# Side-chain swaps in a nanobody designed against a DUF1844 protein

The target is a bacterial DUF1844 domain-containing protein.

Target sequence: MADQDSNLPQKAPSVYDHIAMMIQQMAHVCWAKLGLQPDTITGKLEQNLEEAKVAIDVVASLVRVLEPQLDEEDRRQLQGMLRDLRLNFVQKSTEASS

Starting nanobody, numbered sequentially along the chain: QVQLVESGGGLVQAGGSLRLSCAASERLSRFNPMGWFRQAPGKEREFVAAIIWNEGFTDYADSVKGRFTISRDNNKNTISLQMNSLKPEDTAVYYCAAIPPGGPYNLEAGYDHWGQGTQVTVSS

Folding the sequences together gives this model.
């Protein structure tokens, strides 16, 4: 399993390390639901803006919990990512009107 | 904007070790997964290893598991690849790359920042 598969001594991850991984996974889901990255399971580009919105809201919640554990530069990076997800959501939402 | 620069490549005998380093011109290392890819002559570039967050959250190609170890420097601008028990088939140009948060870290297509590569040659 993963804890026996490393070339390095394994340290137990903190809950915040797990939250960071959850942010990465949900951000990927959001990019996929925006149609901007292939879906991990099907490999296809598909857009589902309702689900993209749900994913963004989940990422925002996880970021809020993780931010107090981060330095200022890491907080800026997370907020930048969240901003980019939101901007792309708005852009995709307005493309349907043209 | 971000520049990635690999170092530490060279010539080594089979069974030997090398340590590659990759420095980023800006801070990308915590929330931007970083990885190593390699390209042997006449072959497509292939995934080698990625570090998604820290040393507890890594992934490796099957061909290098148990021999290679990816790690991230505490200052977060540098990743390394420790390569042990090298074989002639590890001969390749090794590329460092970075991906936006949430990208598919084990697929070449997900990486949008690449270094120029460093040559690793393993002699028999």
């Amino acid at each position: 399993m993963a804890d026996q598969d490393s070339n390095l001594p394994q340290k137990a991850p903190s809950v915040y390390d797990h939250i960071a991984m959850m942010i990465q996974q949900m951000a990927h889901v959001c990019w996929a639901k925006l149609g901007l990255q292939p879906d991990t399971i099907t490999g296809k580009l598909e857009q589902n803006l309702e689900e993209a919105k749900v994913a963004i809201d989940v990422v925002a919640s996880l970021v809020r919990v993780l931010e107090p554990q981060l330095d200022e530069e890491d907080r800026r990076q997370l907020q930048g990512m969240l901003r980019d997800l939101r901007l792309n959501f708005v852009q995709k939402s307005t493309e349907a009107s043209s | 904007q971000v520049q990635l620069v690999e170092s530490g490549g060279g010539l080594v005998q089979a069974g030997g070790s090398l340590r590659l380093s990759c420095a980023a011109s800006e801070r990308l290392s915590r929330f931007n997964p970083m990885g190593w890819f390699r390209q042997a002559p006449g072959k497509e570039r292939e995934f080698v290893a990625a570090i998604i967050w820290n040393e507890g959250f890594t992934d490796y190609a099957d061909s290098v598991k148990g021999r290679f170890t990816i790690s991230r420097d505490n200052n977060k601008n540098t990743i390394s690849l420790q390569m042990n028990s090298l074989k002639p088939e590890d001969t390749a140009v090794y590329y460092c790359a970075a991906i936006p948060p949430g990208g598919p870290y084990n697929l070449e297509a997900g990486y949008d920042h690449w270094g120029q590569g460093t040559q690793v040659t393993v002699s028999s």

All the structures and binding effects here are computed predictions, not measurements.

## Trial 1: R27Y

R27 sits in the nanobody's CDR1 and has no assignable contacts, because the starting design cannot be placed reliably on the target. What R27Y does, basically, is leave predicted binding about as it was. The placement stays uncertain, so the starting design remains the parent, meaning the best design so far.

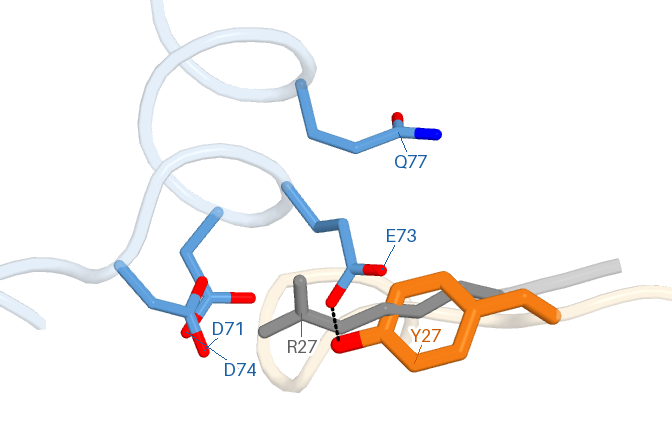
R27Y near target D71, E73, D74 and Q77, with the old side chain in gray, the new one in orange and target residues in blue. In every panel, a dashed line is a polar contact in that particular model; the description keeps to bonds found in a majority of the models.

## Trial 2: L28P

L28, next along CDR1, likewise has no known partners. Introduced into the parent, L28P produces essentially no change in predicted binding. The proline makes no lasting contact with the target and is not kept.

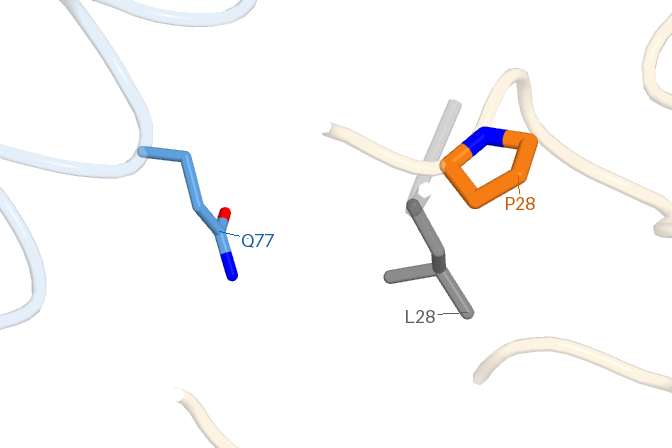
L28P with target Q77.

## Trial 3: L28I + G103R

Neither L28 in CDR1 nor G103 in CDR3 has defined contacts yet. L28I + G103R is expected to improve binding, and becomes the parent.

I28 stays out of the interface. R103 lies against target W31 and hydrogen-bonds to target Q37 and the backbone of L36. Arginine suits such a spot, with a long stem to rest on a ring and a tip rich in hydrogen-bond donors. It is the likelier contributor, though the swaps are not tested separately.

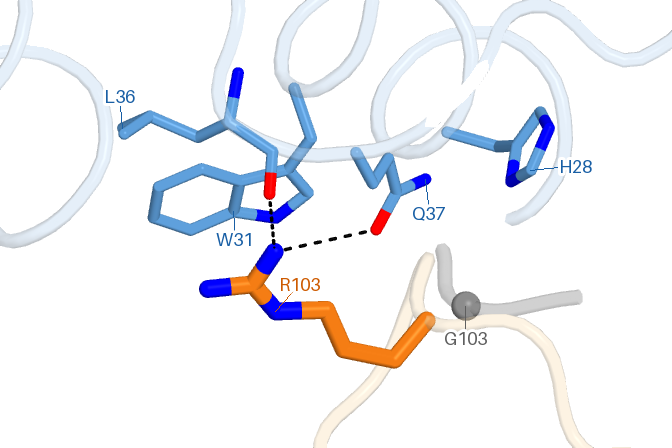
G103R with target H28, W31, L36 and Q37.

## Trial 4: W53E + F57E + R103I + P104Y

In CDR2, W53 covers target D17 and A20 and hydrogen-bonds to D17, while F57 touches P13 and M21. In CDR3, R103 holds W31, L36 and Q37, and P104 grazes H28 and Q37. On evaluation, this binder is predicted to bind far more weakly than the parent.

It has no dependable placement and is dropped. Glutamates near the acidic D17 could be repelled, and isoleucine cannot make arginine's side-chain hydrogen bonds, but no single swap can be blamed.

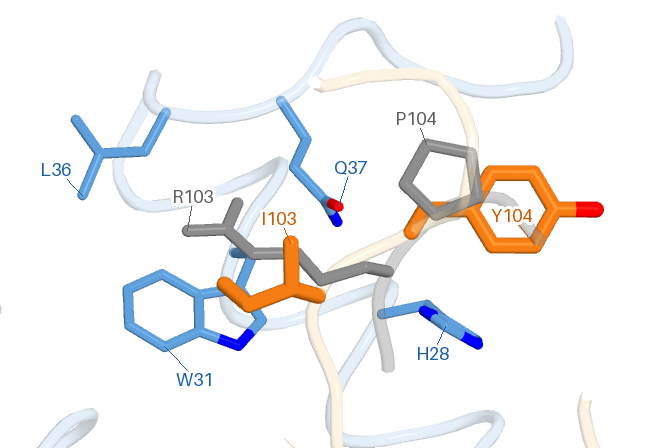
R103I and P104Y with target H28, W31, L36 and Q37.

## Trial 5: F57V

F57 in CDR2 rests against target P13 and M21. Against the target, the F57V variant performs worse than the parent in the predictions.

Valine touches D17 and M21 but no longer P13. Binder I52 also loses M21, and CDR1 loses the hydrogen bonds from R30's backbone to target D74 and from N32 to Q77. The cost may come from this wider loosening as much as from the missing ring. F57 stays.

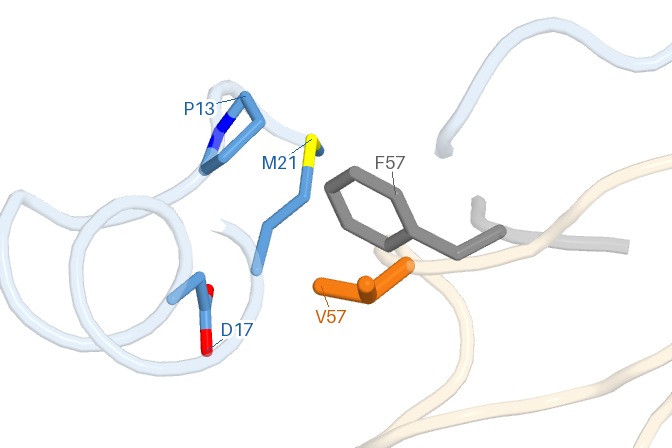
F57V with target P13, D17 and M21.

## Trial 6: N32Y + P33Q + N54T + P101L

In CDR1, N32 hydrogen-bonds to target Q77 and P33 skims Q24. N54 in CDR2 brushes D17, and P101 in CDR3 sits against Q77 and M81. What these swaps do together is reduce predicted binding.

The binder's position becomes uncertain, and the set is discarded. Replacing both prolines may relax the loops, and tyrosine may be too large to reproduce asparagine's bond.

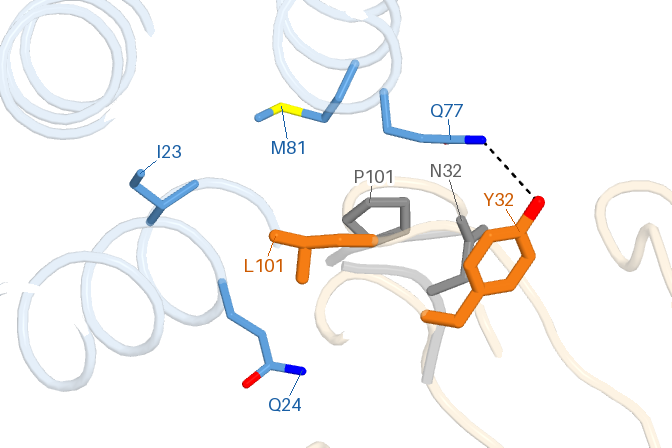
P101L and N32Y with target I23, Q24, Q77 and M81.

## Trial 7: I99G

I99, at the start of CDR3, has no persistent target contact. Introduced into the parent, I99G produces a gain in predicted binding and is carried forward.

Glycine does not touch the target either. The backbone of binder I52 gains a hydrogen bond to target Q24, while N32 and P101 both let go of Q77. These contacts don't clearly explain the gain; perhaps removing a branched side chain lets CDR3 settle differently.

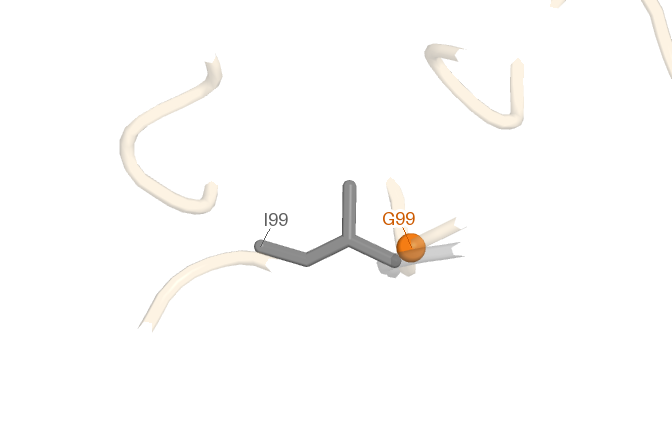
I99G, with no target residue close enough to be drawn.

## Trial 8: G110F

G110, late in CDR3, does not engage the target. G110F is expected to improve binding, so it joins the parent.

The ring only brushes target L36 and Q37. Elsewhere, N32 bonds to Q77 again and R103 bonds to the L36 backbone, while I52 loses its backbone bond to Q24 and F57 leaves P13. With so little direct contact, the phenylalanine may help mainly by supporting the loop around R103.

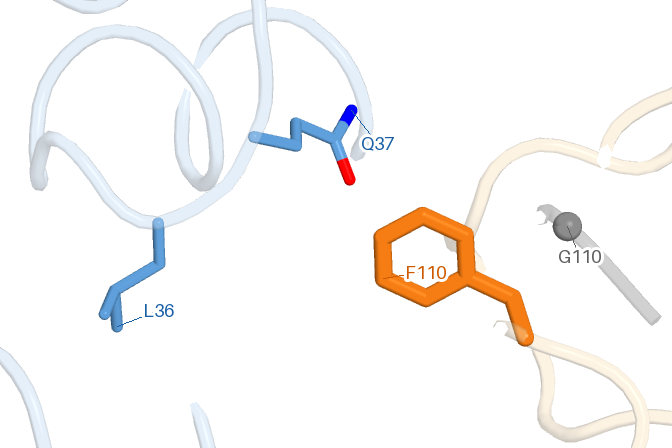
G110F with target L36 and Q37.

## Trial 9: F31V + P101W + G102L + R103N

F31 in CDR1 nestles among target A20, L66, L70, D74 and L78, a mostly hydrophobic patch. In CDR3, P101 touches M81, G102's backbone bonds to Q24, and R103 engages H28, W31, L36 and Q37. Once evaluated, this binder is modelled to bind far more weakly than the parent and is dropped.

The nanobody shifts. W101 takes over much of F31's patch and bonds to Q24, while L102 meets A27 and M81 and bonds through its backbone to W31. But V31 and N103 make only glancing contacts, and binder R30 loses its bonds to D74. The added hydrophobic bulk apparently cannot make up for the lost anchors.

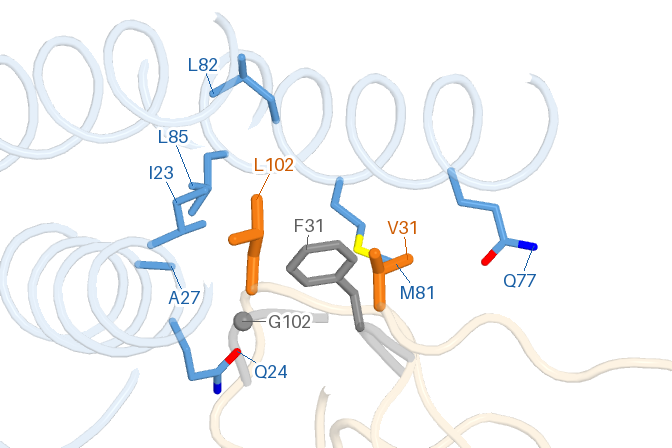
G102L and F31V with target I23, Q24, A27, Q77, M81, L82 and L85.

## Trial 10: F31A + P101A + G102K + P104R

F31 fills the hydrophobic patch from CDR1. In CDR3, P101 meets target M81, G102 bonds to Q24, and P104 leans on Q37. Against the target, this variant is predicted to perform much worse than the parent.

No reliable binding arrangement emerges, and nothing is kept. Alanine probably leaves the patch underfilled, and lysine may crowd the place where glycine's backbone approaches the target.

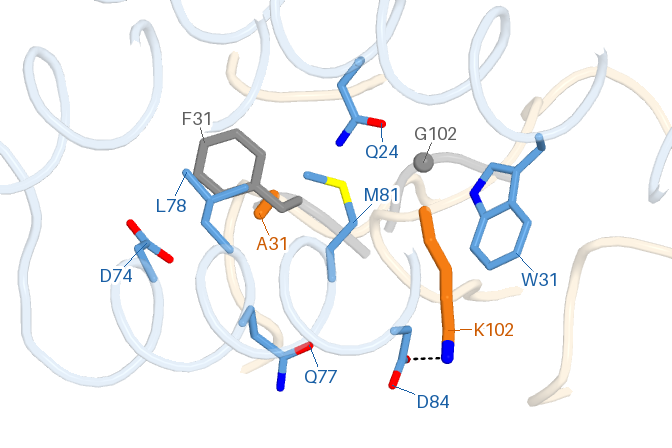
F31A and G102K with target Q24, W31, D74, Q77, L78, M81 and D84.

## Trial 11: R103K

R103 in CDR3 lies against target W31, bonds to Q37 and the L36 backbone, and uses its own backbone to bond to H28. What R103K does, basically, is reduce predicted binding.

Lysine keeps the W31 contact but none of the hydrogen bonds. Since the charge is unchanged, this single swap suggests that the site wants the shape and multiple donors of arginine's guanidinium group. R103 stays.

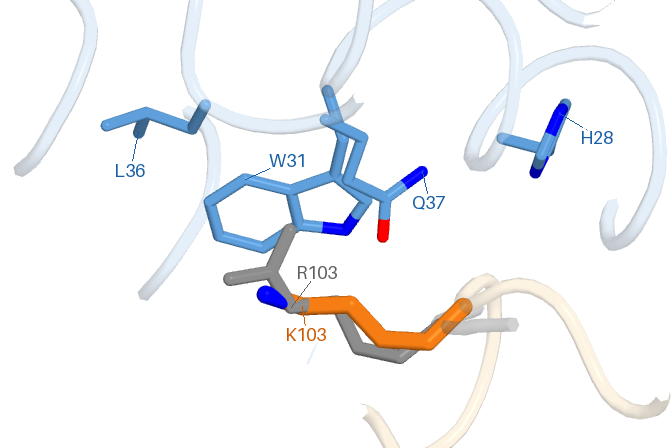
R103K with target H28, W31, L36 and Q37.

## Trial 12: R27T + W53K + F57S + G102H

R27 in CDR1 forms salt bridges with target D71 and D74. In CDR2, W53 bonds to D17 and covers A20 and L70, while F57 touches D17 and M21. G102 in CDR3 bonds to Q24. Introduced into the parent, the set produces a large loss in predicted binding.

The variant cannot be placed with confidence and is discarded. Losing the salt bridges, removing both rings and crowding position 102 could each contribute.

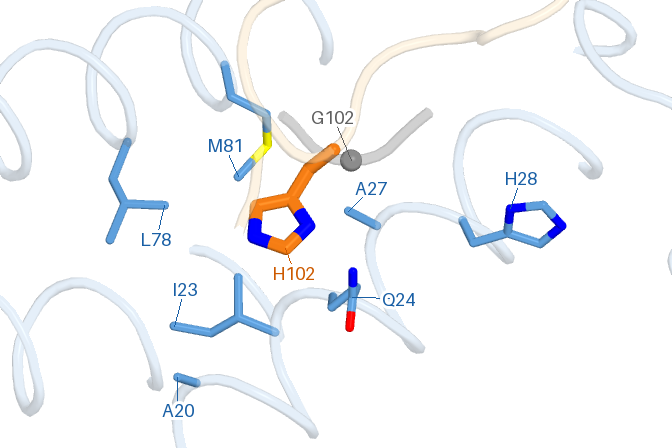
G102H with target A20, I23, Q24, A27, H28, L78 and M81.

## Trial 13: R30I + F31S + N54G + P101S

In CDR1, R30 holds target D74 through a salt bridge and a backbone hydrogen bond, and F31 occupies the hydrophobic patch. N54 in CDR2 grazes D17, and P101 in CDR3 touches M81. These swaps are expected to weaken binding sharply.

The complex is again poorly defined, and the parent stands. Serines are probably poor partners for leucine and methionine surfaces, and isoleucine cannot form a salt bridge.

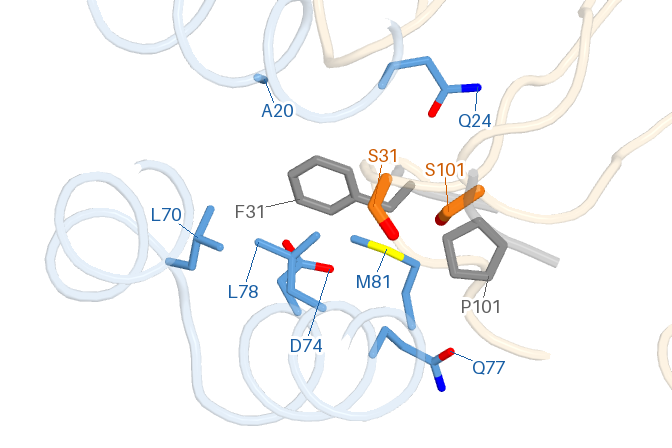
F31S and P101S with target A20, Q24, L70, D74, Q77, L78 and M81.

## Trial 14: R30K

R30 in CDR1 pairs with target D74 through both side chain and backbone. On evaluation, the R30K binder is predicted to bind more weakly than the parent.

Lysine only skims D74, and binder N32 loses its bond to Q77. A new bond from N54 to D17 and F57's return to P13 evidently do not compensate. Arginine's forked tip probably fits the carboxylate better, and R30 is retained.

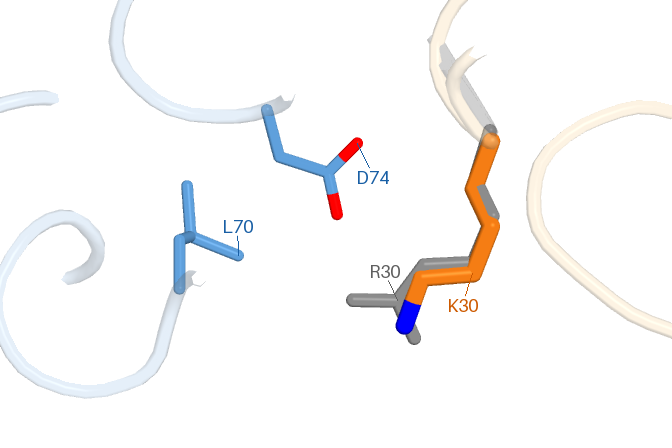
R30K with target L70 and D74.

## Trial 15: I52K

I52 in CDR2 presses against target Q24. Against the target, the I52K variant is computed to perform worse than the parent, so it is dropped.

Lysine makes only slight contact with M21 and Q24, and binder G102 loses its backbone bond to Q24. A compact, branched side chain likely fits here better than a long, charged one.

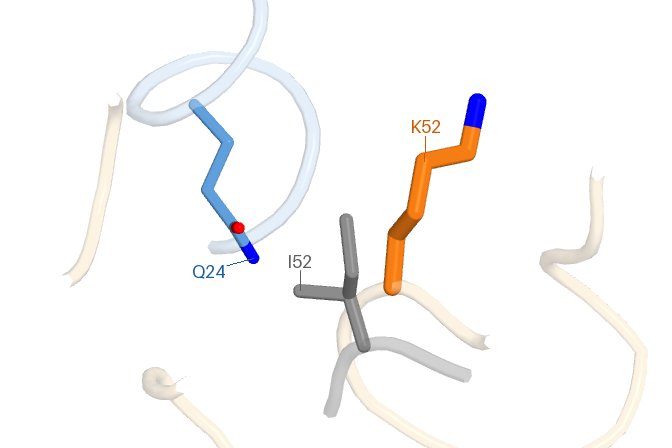
I52K with target Q24.

## Trial 16: I52V + F57N + P104D + N106R

In CDR2, I52 meets target Q24, and F57 meets D17 and M21. In CDR3, P104 touches Q37, while N106 has no regular partner. What this set does is boost predicted binding, making it the new parent.

V52 keeps Q24, N57 keeps M21, and R106 stays off the target. D104 still touches Q37 and adds a backbone hydrogen bond to it. Binder G102 gains a backbone-to-backbone bond with H28, L107 reaches P38, and F110 settles against Q37. A closer CDR3 fit is a plausible cause, though the credit cannot be divided. Position 57 evidently can do without a ring in this combination.

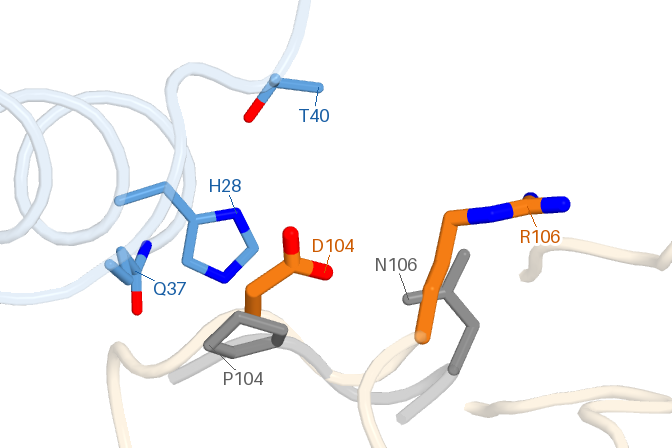
P104D and N106R with target H28, Q37 and T40.

## Trial 17: N32T + V52I + G102I + Y105K

N32 in CDR1 bonds to target Q77, and V52 in CDR2 touches Q24. In CDR3, G102's backbone bonds to Q24 and H28, and Y105 lies against H28. Introduced into the parent, these swaps produce a large drop in predicted binding and are not kept.

T32 loses Q77, K105 only brushes Q24, and binder P101 leaves M81. I52 keeps Q24, and N57 gains a bond to it. I102 touches Q24 and M81, but its backbone now bonds to W31 instead. Since earlier parents carried I52, the other swaps look more suspect, with bulk at 102 possibly displacing CDR3.

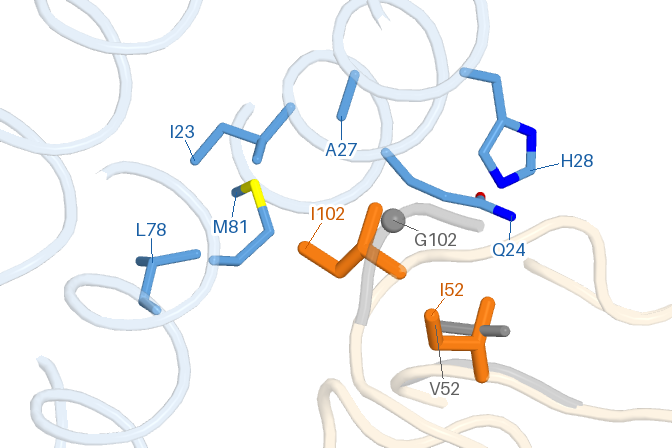
G102I and V52I with target I23, Q24, A27, H28, L78 and M81.

## Trial 18: W53Y + G56S + Y105T + L107I

In CDR2, W53 bonds to target D17 and covers A20 and L70, while G56 grazes M21. In CDR3, Y105 meets H28 and L107 meets P38. The set is expected to improve binding and is carried forward.

Y53 keeps the D17 bond and the A20 contact, and I107 keeps P38. S56 and T105 have no lasting partners, and the backbone bonds from R30 to D74 and from G102 to Q24 and H28 disappear. The contacts do not explain this gain.

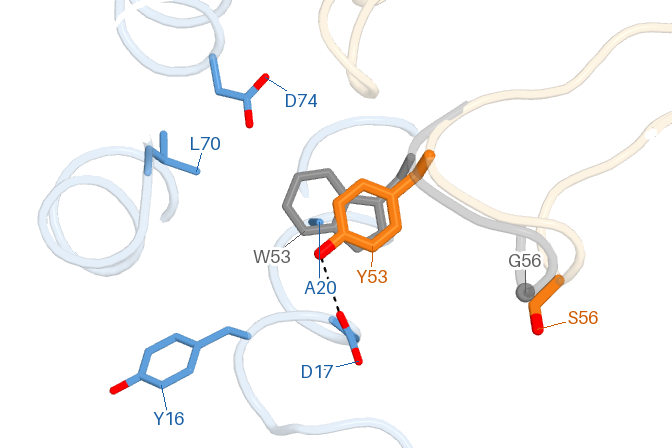
W53Y and G56S with target Y16, D17, A20, L70 and D74.

## What this target wants from a binder

The best design overall comes from trial 18, with a confidently modelled interface and far better predicted binding than the start. It carries L28I + I52V + W53Y + G56S + F57N + I99G + G103R + P104D + Y105T + N106R + L107I + G110F.

Final sequence: QVQLVESGGGLVQAGGSLRLSCAASERISRFNPMGWFRQAPGKEREFVAAIVYNESNTDYADSVKGRFTISRDNNKNTISLQMNSLKPEDTAVYYCAAGPPGRDTRIEAFYDHWGQGTQVTVSS

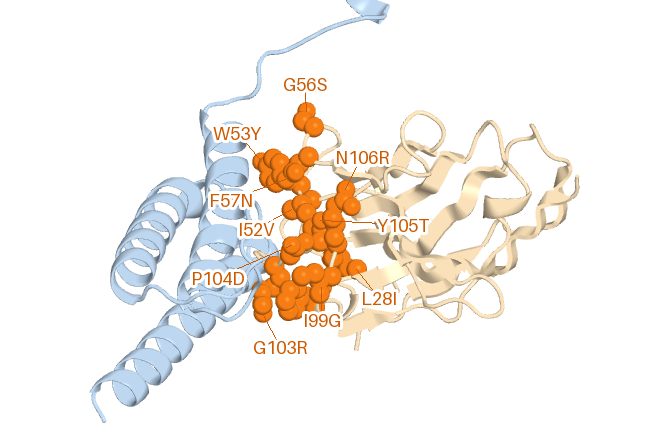
The final complex, with the target in pale blue, the binder in pale orange and side chains that differ from the start as orange spheres.

In CDR1, the predictions favor a large hydrophobic side chain, F31, in the patch formed by target A20, L66, L70 and L78. Polar partners surround it: binder R27 forms salt bridges with D71 and D74, S29 bonds to D74, and N32 bonds to Q77. Arginine also beats lysine at 30, although R30 is not among the final design's main contacts.

In CDR2, they favor valine or isoleucine at 52 against target Q24, and an aromatic hydrogen-bond donor at 53 for D17 and A20.

In CDR3, they favor arginine at 103 for target H28, W31, L36 and Q37. Binder P101 rests on Q77 and M81, D104 and F110 meet Q37, and I107 covers P38. Glycine at 99 helps without touching the target.

The predictions argue against lysine at 30, 52 or 103, and against valine at 57. Shrinking F31, replacing P101, enlarging G102 and putting charges at 53 also look risky, but those swaps appear only in combinations, so their individual costs are unknown.